Side-chain replacements in a nanobody against a dinitrogenase cofactor biosynthesis domain protein

The starting design was a 118-residue nanobody (VHH), modelled with its three CDR loops and part of its framework against a dinitrogenase iron-molybdenum cofactor biosynthesis domain-containing protein from Hydrogenothermaceae. All structures and binding effects were computed rather than measured. Residues are numbered sequentially along each chain.

Target sequence: MKVAMPVKPSQDKYLLSSAFGKARFFLIYDLDSDSYEVVENKELSGRDAINLISSKGAKIVITNHIGGGAYRLLNELGLKAYFTESKNKPVDDVIKEYKDGKLKEITPQNFMLIPQHHHHHHRHGNHNH

Starting nanobody: QVKLEESGGGLVQAGGSLRLSCAASGSISSLIDVGWFRQAPGKEREFVADILLDDGSTYYADSVKGRFTIYRDNYKNTVYLQMNSLKPEDTAVYYCNAEDSRYGVDYWGQGTQVTVSS

Computed backbone of the complex, before any changes:
């Protein structure tokens, strides 16, 4: 079972990136061997990233953020997506949370509701300037 | 290549409010986000809040939801953290952070001290 995550290098570790389609790198973690490979999203494109990680055998995606177009393609290809609210979380901690069943799965039914329930949008950003 | 400068920290009574500012300068066109972390004495640095620059999506740590608001100025390269209903537990050094898609690296500010007295 392989899990893909958008990542960035930090010293001797990888951290979860804040974005999906604009993430430079993806880490493909093999849950059976606890090994991984890192691949480059050269186009900085969510569509290209989904095709790339799928070609590497990923069945699961864990991300802080994902756009609607990228999510629809991920879902069409039969991949599962899980959400985490923290940026810069070490990949090892994210994998542990996944194994412990602590992450919420993104589904077609809840995709539009997650951003609306978990954060403040433009109404506050325009208010205080 | 990117410089982040925090301001707005200080001493405030419990229940009070502060607004932190993070001004970004330099080669900022490829920044993905701007966000805040904090570090209290004897604790690890923890995530506070983040705003994505493309679509304005915001994310918050559970401990600050409903009390803190992150937003950006449309006319400046500045991101604000409005902190309301402050608690002594919010006492920490607050760091501005940004991710750059071009190099896949982070930038950090120098930090600003927030002290909430009981």
């Amino acid at each position: 079972m392989k899990v893909a995550m958008p990542v960035k290098p930090s010293q001797d570790k990888y951290l979860l990136s804040s974005a999906f389609g604009k993430a430079r790198f993806f880490l493909i973690y093999d849950l059976d061997s606890d090994s991984y490979e890192v691949v480059e999203n050269k186009e900085l494109s969510g569509r290209d990233a989904i095709n790339l990680i799928s070609s590497k055998g990923a069945k699961i995606v864990i991300t802080n953020h994902i756009g609607g177009g990228a999510y629809r393609l991920l879902n069409e290809l039969g991949l599962k997506a899980y959400f985490t609210e923290s940026k810069n979380k070490p990949v090892d901690d994210v994998i542990k949370e996944y194994k412990d069943g602590k992450l919420k799965e993104i589904t077609p039914q809840n995709f539009m509701l997650i951003p609306q329930h978990h954060h403040h949008h433009h109404r506050h950003g325009n208010h205080n300037h | 290549q990117v410089k982040l400068e925090e301001s707005g920290g200080g001493l405030v009574q419990a229940g009070g409010s502060l607004r932190l500012s993070c001004a970004a300068s330099g080669s900022i066109s490829s920044l993905i986000d701007v966000g805040w972390f904090r570090q209290a004495p004897g604790k690890e640095r923890e995530f506070v809040a983040d705003i994505l620059l493309d679509d304005g999506s915001t994310y918050y740590a559970d401990s600050v939801k409903g009390r803190f608001t992150i937003y950006r100025d449309n006319y400046k390269n500045t991101v604000y953290l409005q902190m309301n209903s402050l608690k002594p537990e919010d006492t920490a050094v607050y760091y501005c952070n940004a991710e750059d898609s071009r190099y896949g690296v982070d930038y950090w500010g120098q930090g600003t001290q927030v002290t909430v007295s009981s």

Binder D33 and D50 formed salt bridges with target K87, binder E99 and D106 with target K8, and binder D54 with target K22. Binder L52 and Y59 lay against target H65, while framework residues F37 and F47 rested on target K87.

The first mutant replaced Y with H at position 59 in CDR2, where the tyrosine had hydrogen-bonded to target H65 and packed against it and F83. Interaction with the target was predicted to be strongly disfavoured, and no reliable pose emerged. In this setting, the shorter histidine may have been unable to maintain the tyrosine's contacts.

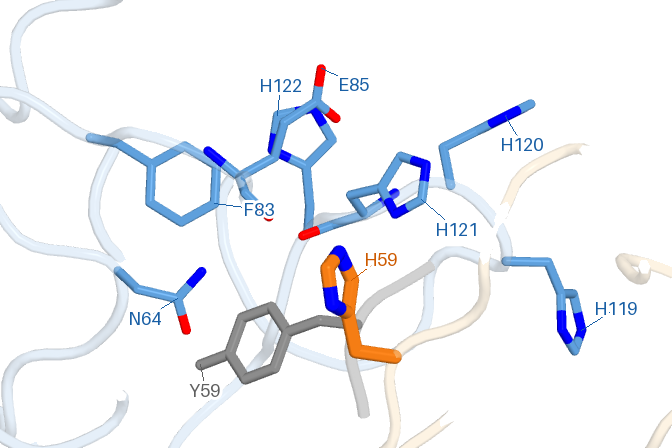
Y to H at position 59 near target N64, F83 and E85, with the old side chain gray, the new one orange and target residues blue. The close-ups each come from a single predicted structure, whose polar contacts are dashed; the text goes by what most predictions agree on, which may be fewer bonds.

Binder S57, which only grazed target H65, was changed to R. The mutant was classed as affinity-reducing in the model. The arginine brushed target H65, I66 and I114 to Q116, and the pose shifted so that binder Y59 traded its hydrogen bond to H65 for one to the backbone of target N64. The long, charged side chain apparently disturbed its neighbour without finding a firm partner.

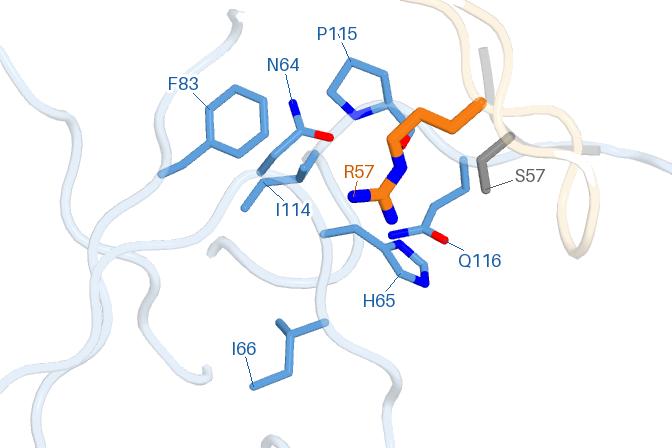
S to R at position 57, with target H65, I66, P115 and Q116.

The next mutant combined T to P at position 58 with N to R at position 97. T58 had no stable target contact, and N97 hydrogen-bonded to target K87. The result was a much looser predicted binder than the running best, still the starting design, and could not be placed reliably. Proline may have distorted the backbone, or arginine may have been repelled by K87.

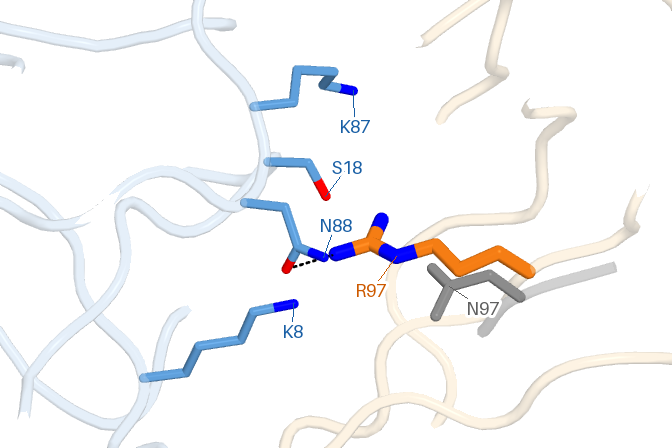
N to R at position 97, with target K8, S18, K87 and N88.

In CDR3, D was replaced with E at position 106. The aspartate had formed a salt bridge with target K8 and a hydrogen bond to N88. Predicted binding improved, and this mutant became the running best. The glutamate kept those interactions and added a hydrogen bond to target S10, probably through its longer reach. The pose also shifted, bringing binder Y59 against target K87 and binder S101 against target L44.

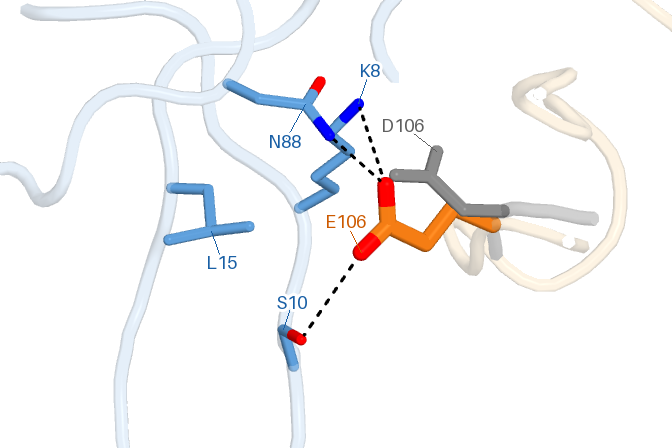
D to E at position 106, with target K8, S10 and N88.

Three CDR3 replacements followed together: E to D at position 99, R to K at 102 and E to S at 106. Both glutamates had paired with target K8, E99 also hydrogen-bonded to S17 and S18, and the backbone of R102 bonded to target R24. This mutant was expected to bind far less strongly and had no dependable pose. Shortening one acid and removing the other plausibly undid the pairing with K8, though no replacement was tested alone.

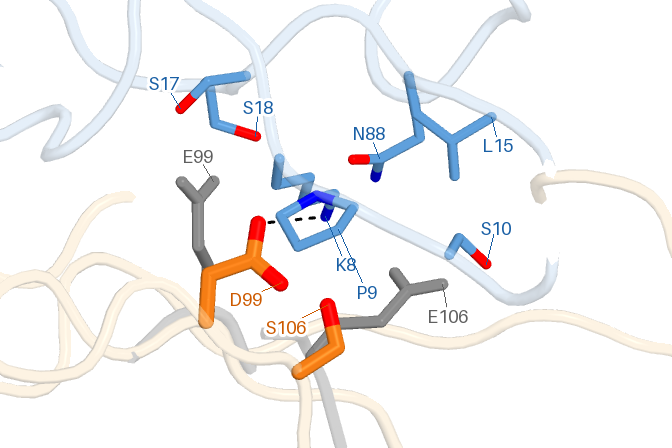
E to D at position 99 and E to S at position 106, with target K8, S10, S17, S18 and N88.

D to Q at position 33 was paired with S to K at position 101. D33 had hydrogen-bonded to target S18, while S101 touched target L44 and bonded through its backbone to R24. The model strongly disfavoured the interaction and settled on no clear pose. Removing an acid and adding a lysine both made the binder more positive, which probably suited this basic surface poorly.

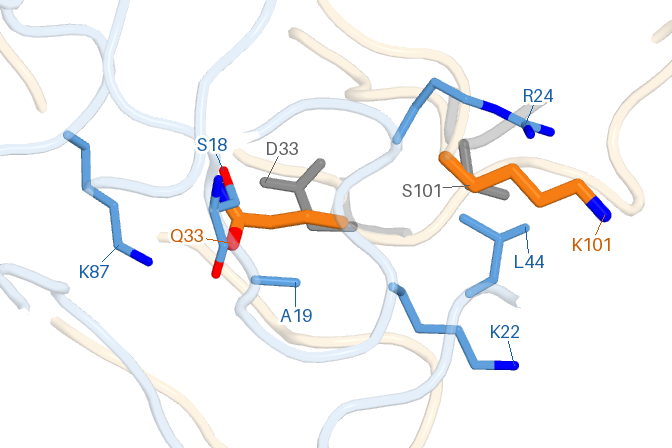
S to K at position 101 and D to Q at position 33, laid onto the earlier pose, with target S18, K22, R24 and L44.

Another mutant carried L to F at position 52 and S to A at position 57. The leucine had packed against target S18 and H65, and the serine lightly touched H65 and the target's histidine-rich tail. The pair was classed as sharply reducing predicted affinity, and the placement was unresolved. Phenylalanine may have been too bulky for the leucine's space, but a contribution from alanine could not be excluded.

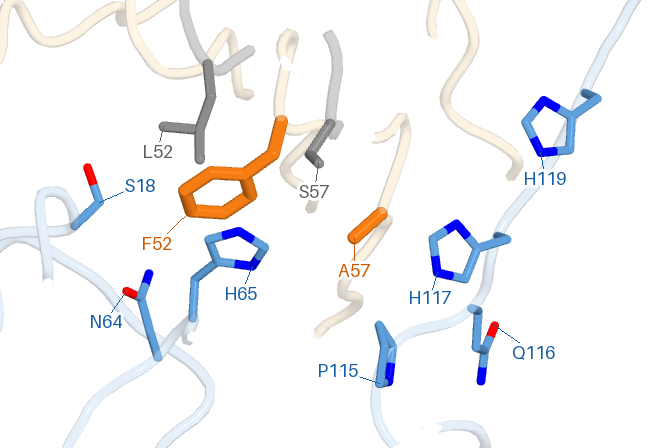
L to F at position 52 and S to A at position 57, with target S18, H65 and Q116.

D to N at position 33 was then combined with Y to L at position 59. D33 had bonded to target S18, and Y59 had bonded to H65 while resting on K87 and Q116. The model indicated a far looser binder than the running best, with no trustworthy pose. Asparagine gave up the negative charge, and leucine offered neither a ring nor a side-chain hydrogen bond, so either could have been responsible.

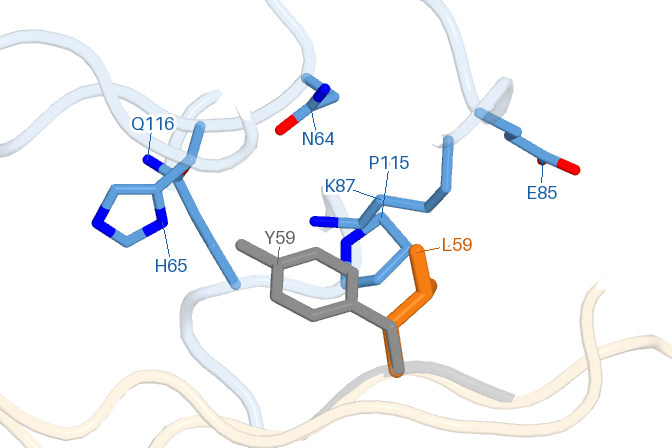
Y to L at position 59, laid onto the earlier pose, with target H65, K87 and Q116.

The following mutant changed Y to E at position 59, S to D at 101 and Y to W at 103. Y59 had contacted target H65, K87 and Q116, S101 had contacted R24 and L44, and Y103 had skimmed F25. Predicted binding deteriorated greatly, leaving no credible pose. Extra negative charge was evidently not enough in itself, and the lost ring at 59, an acid beside L44 or the larger tryptophan could each have interfered.

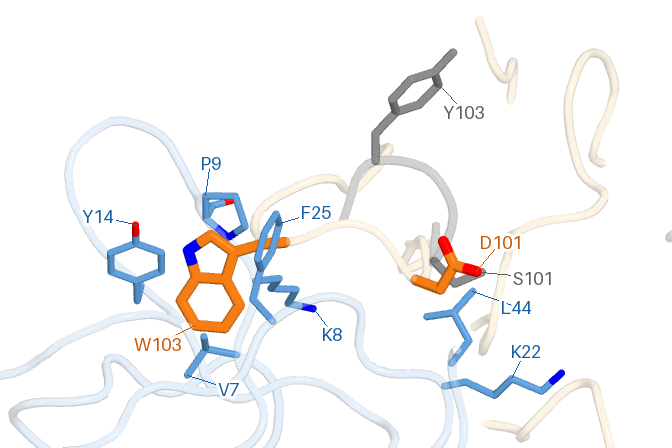
Y to W at position 103 and S to D at position 101, laid onto the earlier pose, with target K22, F25 and L44.

S to Y at position 57 was examined alone, replacing the serine's faint contacts with target H65 and the tail. The mutant was expected to bind less strongly. The tyrosine packed against target P115, and this added contact did not explain the decline.

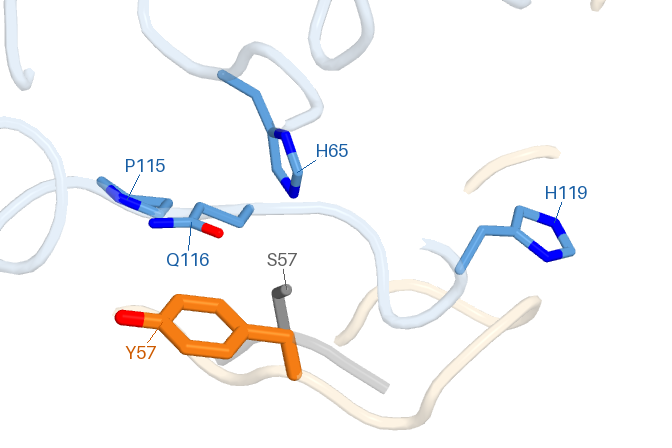
S to Y at position 57, with target H65, P115, Q116 and H119.

D to E at position 54 came with V to I at position 105. Neither residue contacted the target consistently in the running best. The model favoured the interaction, and both replacements were carried forward. E54 just reached target K22, while I105 still made no lasting contact. A longer acid near that lysine may have helped, but the contact was weak and neither change could be credited separately.

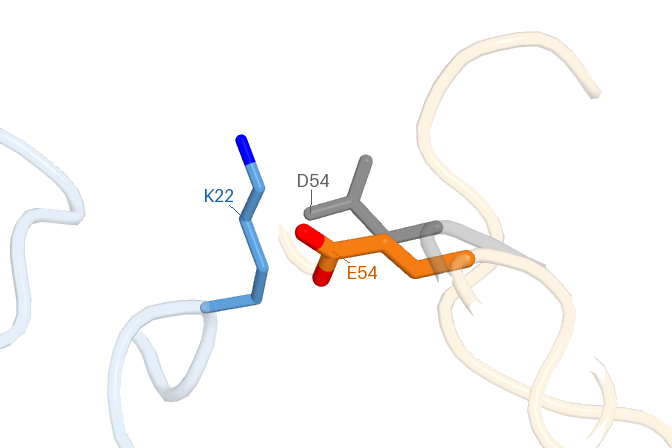
D to E at position 54, with target K22.

Binder D50, a salt-bridge partner of target K87, was replaced with T. This mutant was classed as strongly affinity-reducing in the model, which found no convincing pose. Threonine cannot balance a lysine's charge, so this single replacement suggested that the ion pair was an anchor of the interface.

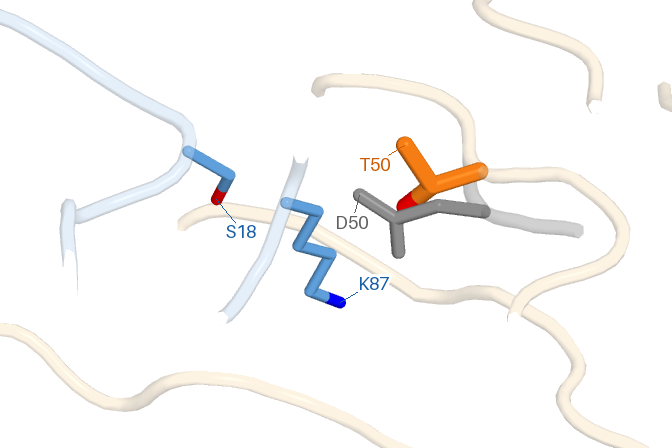
D to T at position 50, with target S18 and K87.

Three CDR2 replacements were made together: L to F at position 53, S to Y at 57 and Y to H at 59. L53 had no steady contact, and S57 had grazed target H65 and the tail. Y59 had hydrogen-bonded to target H65 and the N64 backbone and packed against K87 and P115. The mutant was a tighter predicted binder than the running best and took its place. In a shifted pose, Y57 lay against target H65, Q116 and H117, and H59 against E85, K87 and P115, while F53 made no regular contact. The replacements at 57 and 59 had each lowered predicted binding alone, so the smaller ring at 59 may have let the tyrosine at 57 take over at H65. F53 or the replacements already carried forward could also have mattered.

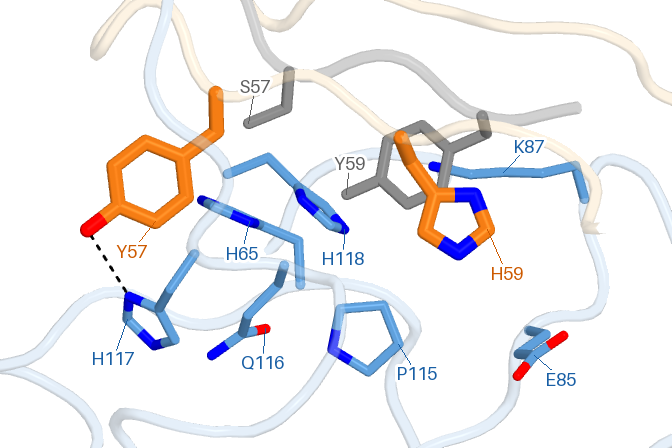
Y to H at position 59 and S to Y at position 57, with target H65, E85, K87, P115, Q116 and H117.

A further mutant changed Y to R at position 57, H to Y at 59 and S to N at 101. Y57 had covered target H65, Q116 and H117, H59 had met E85, K87 and P115, and S101 had contacted R24 and L44. It was expected to bind much less strongly and gave no reliable pose. Breaking up the ring pair was a plausible cause, although the asparagine could have contributed.

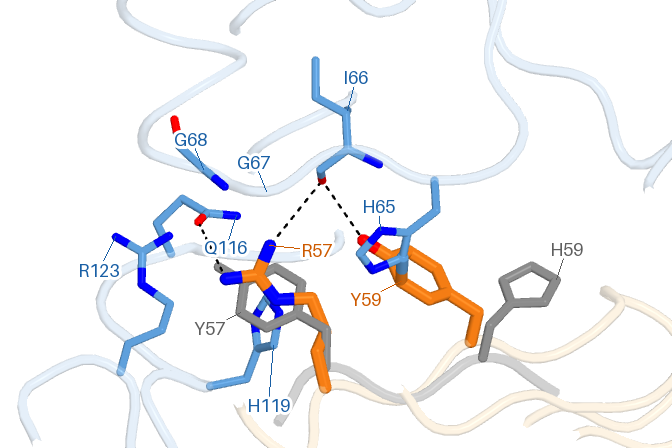
Y to R at position 57 and H to Y at position 59, with target H65, I66, Q116 and H119.

G to I at position 104 altered a CDR3 residue that lightly touched target K8, P9, R24 and F25. Interaction was predicted to be heavily disfavoured, and no pose could be assigned with confidence. A branched side chain probably crowded this close approach, or the loop needed a backbone shape that glycine allows.

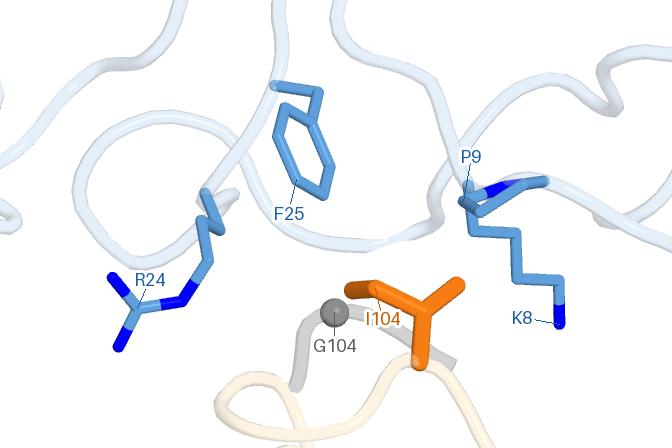
G to I at position 104, with target K8, P9, R24 and F25.

The best design overall carried F53, E54, Y57, H59, I105 and E106. Its predicted binding was far better than that of the starting design, and its interface was modelled with moderate confidence.

Final nanobody: QVKLEESGGGLVQAGGSLRLSCAASGSISSLIDVGWFRQAPGKEREFVADILFEDGYTHYADSVKGRFTIYRDNYKNTVYLQMNSLKPEDTAVYYCNAEDSRYGIEYWGQGTQVTVSS

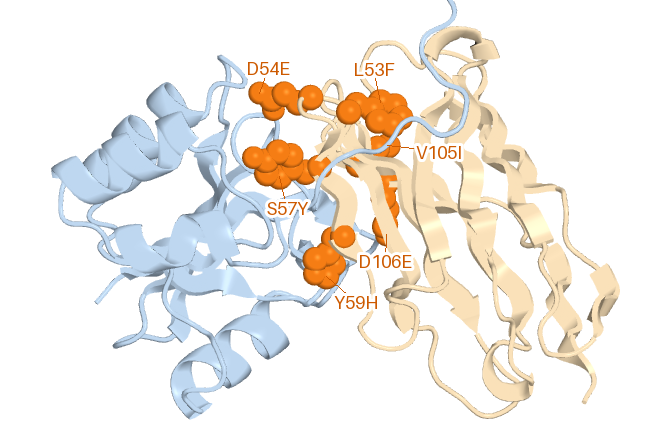
The whole final complex, with the target pale blue, the binder pale orange and the side chains that differ from the start as orange spheres.

Overall, the predictions favoured acids placed to meet the target's lysines: binder D50 at target K87, and binder E99 and E106 at target K8, with glutamate preferred to aspartate at 106. Binder D33 at target S18 and E54 at K22 fitted the same picture on weaker evidence. Around target H65 and the start of the tail, they favoured binder L52 with the rings of Y57 and H59, the latter two only as part of a combined change. In CDR3 they favoured glycine at 104 and, less certainly, serine at 101 beside target R24 and L44. They argued against removing the anchoring acids, adding positive charge at 57, 97 or 101, and adding bulk at 104 or possibly 52.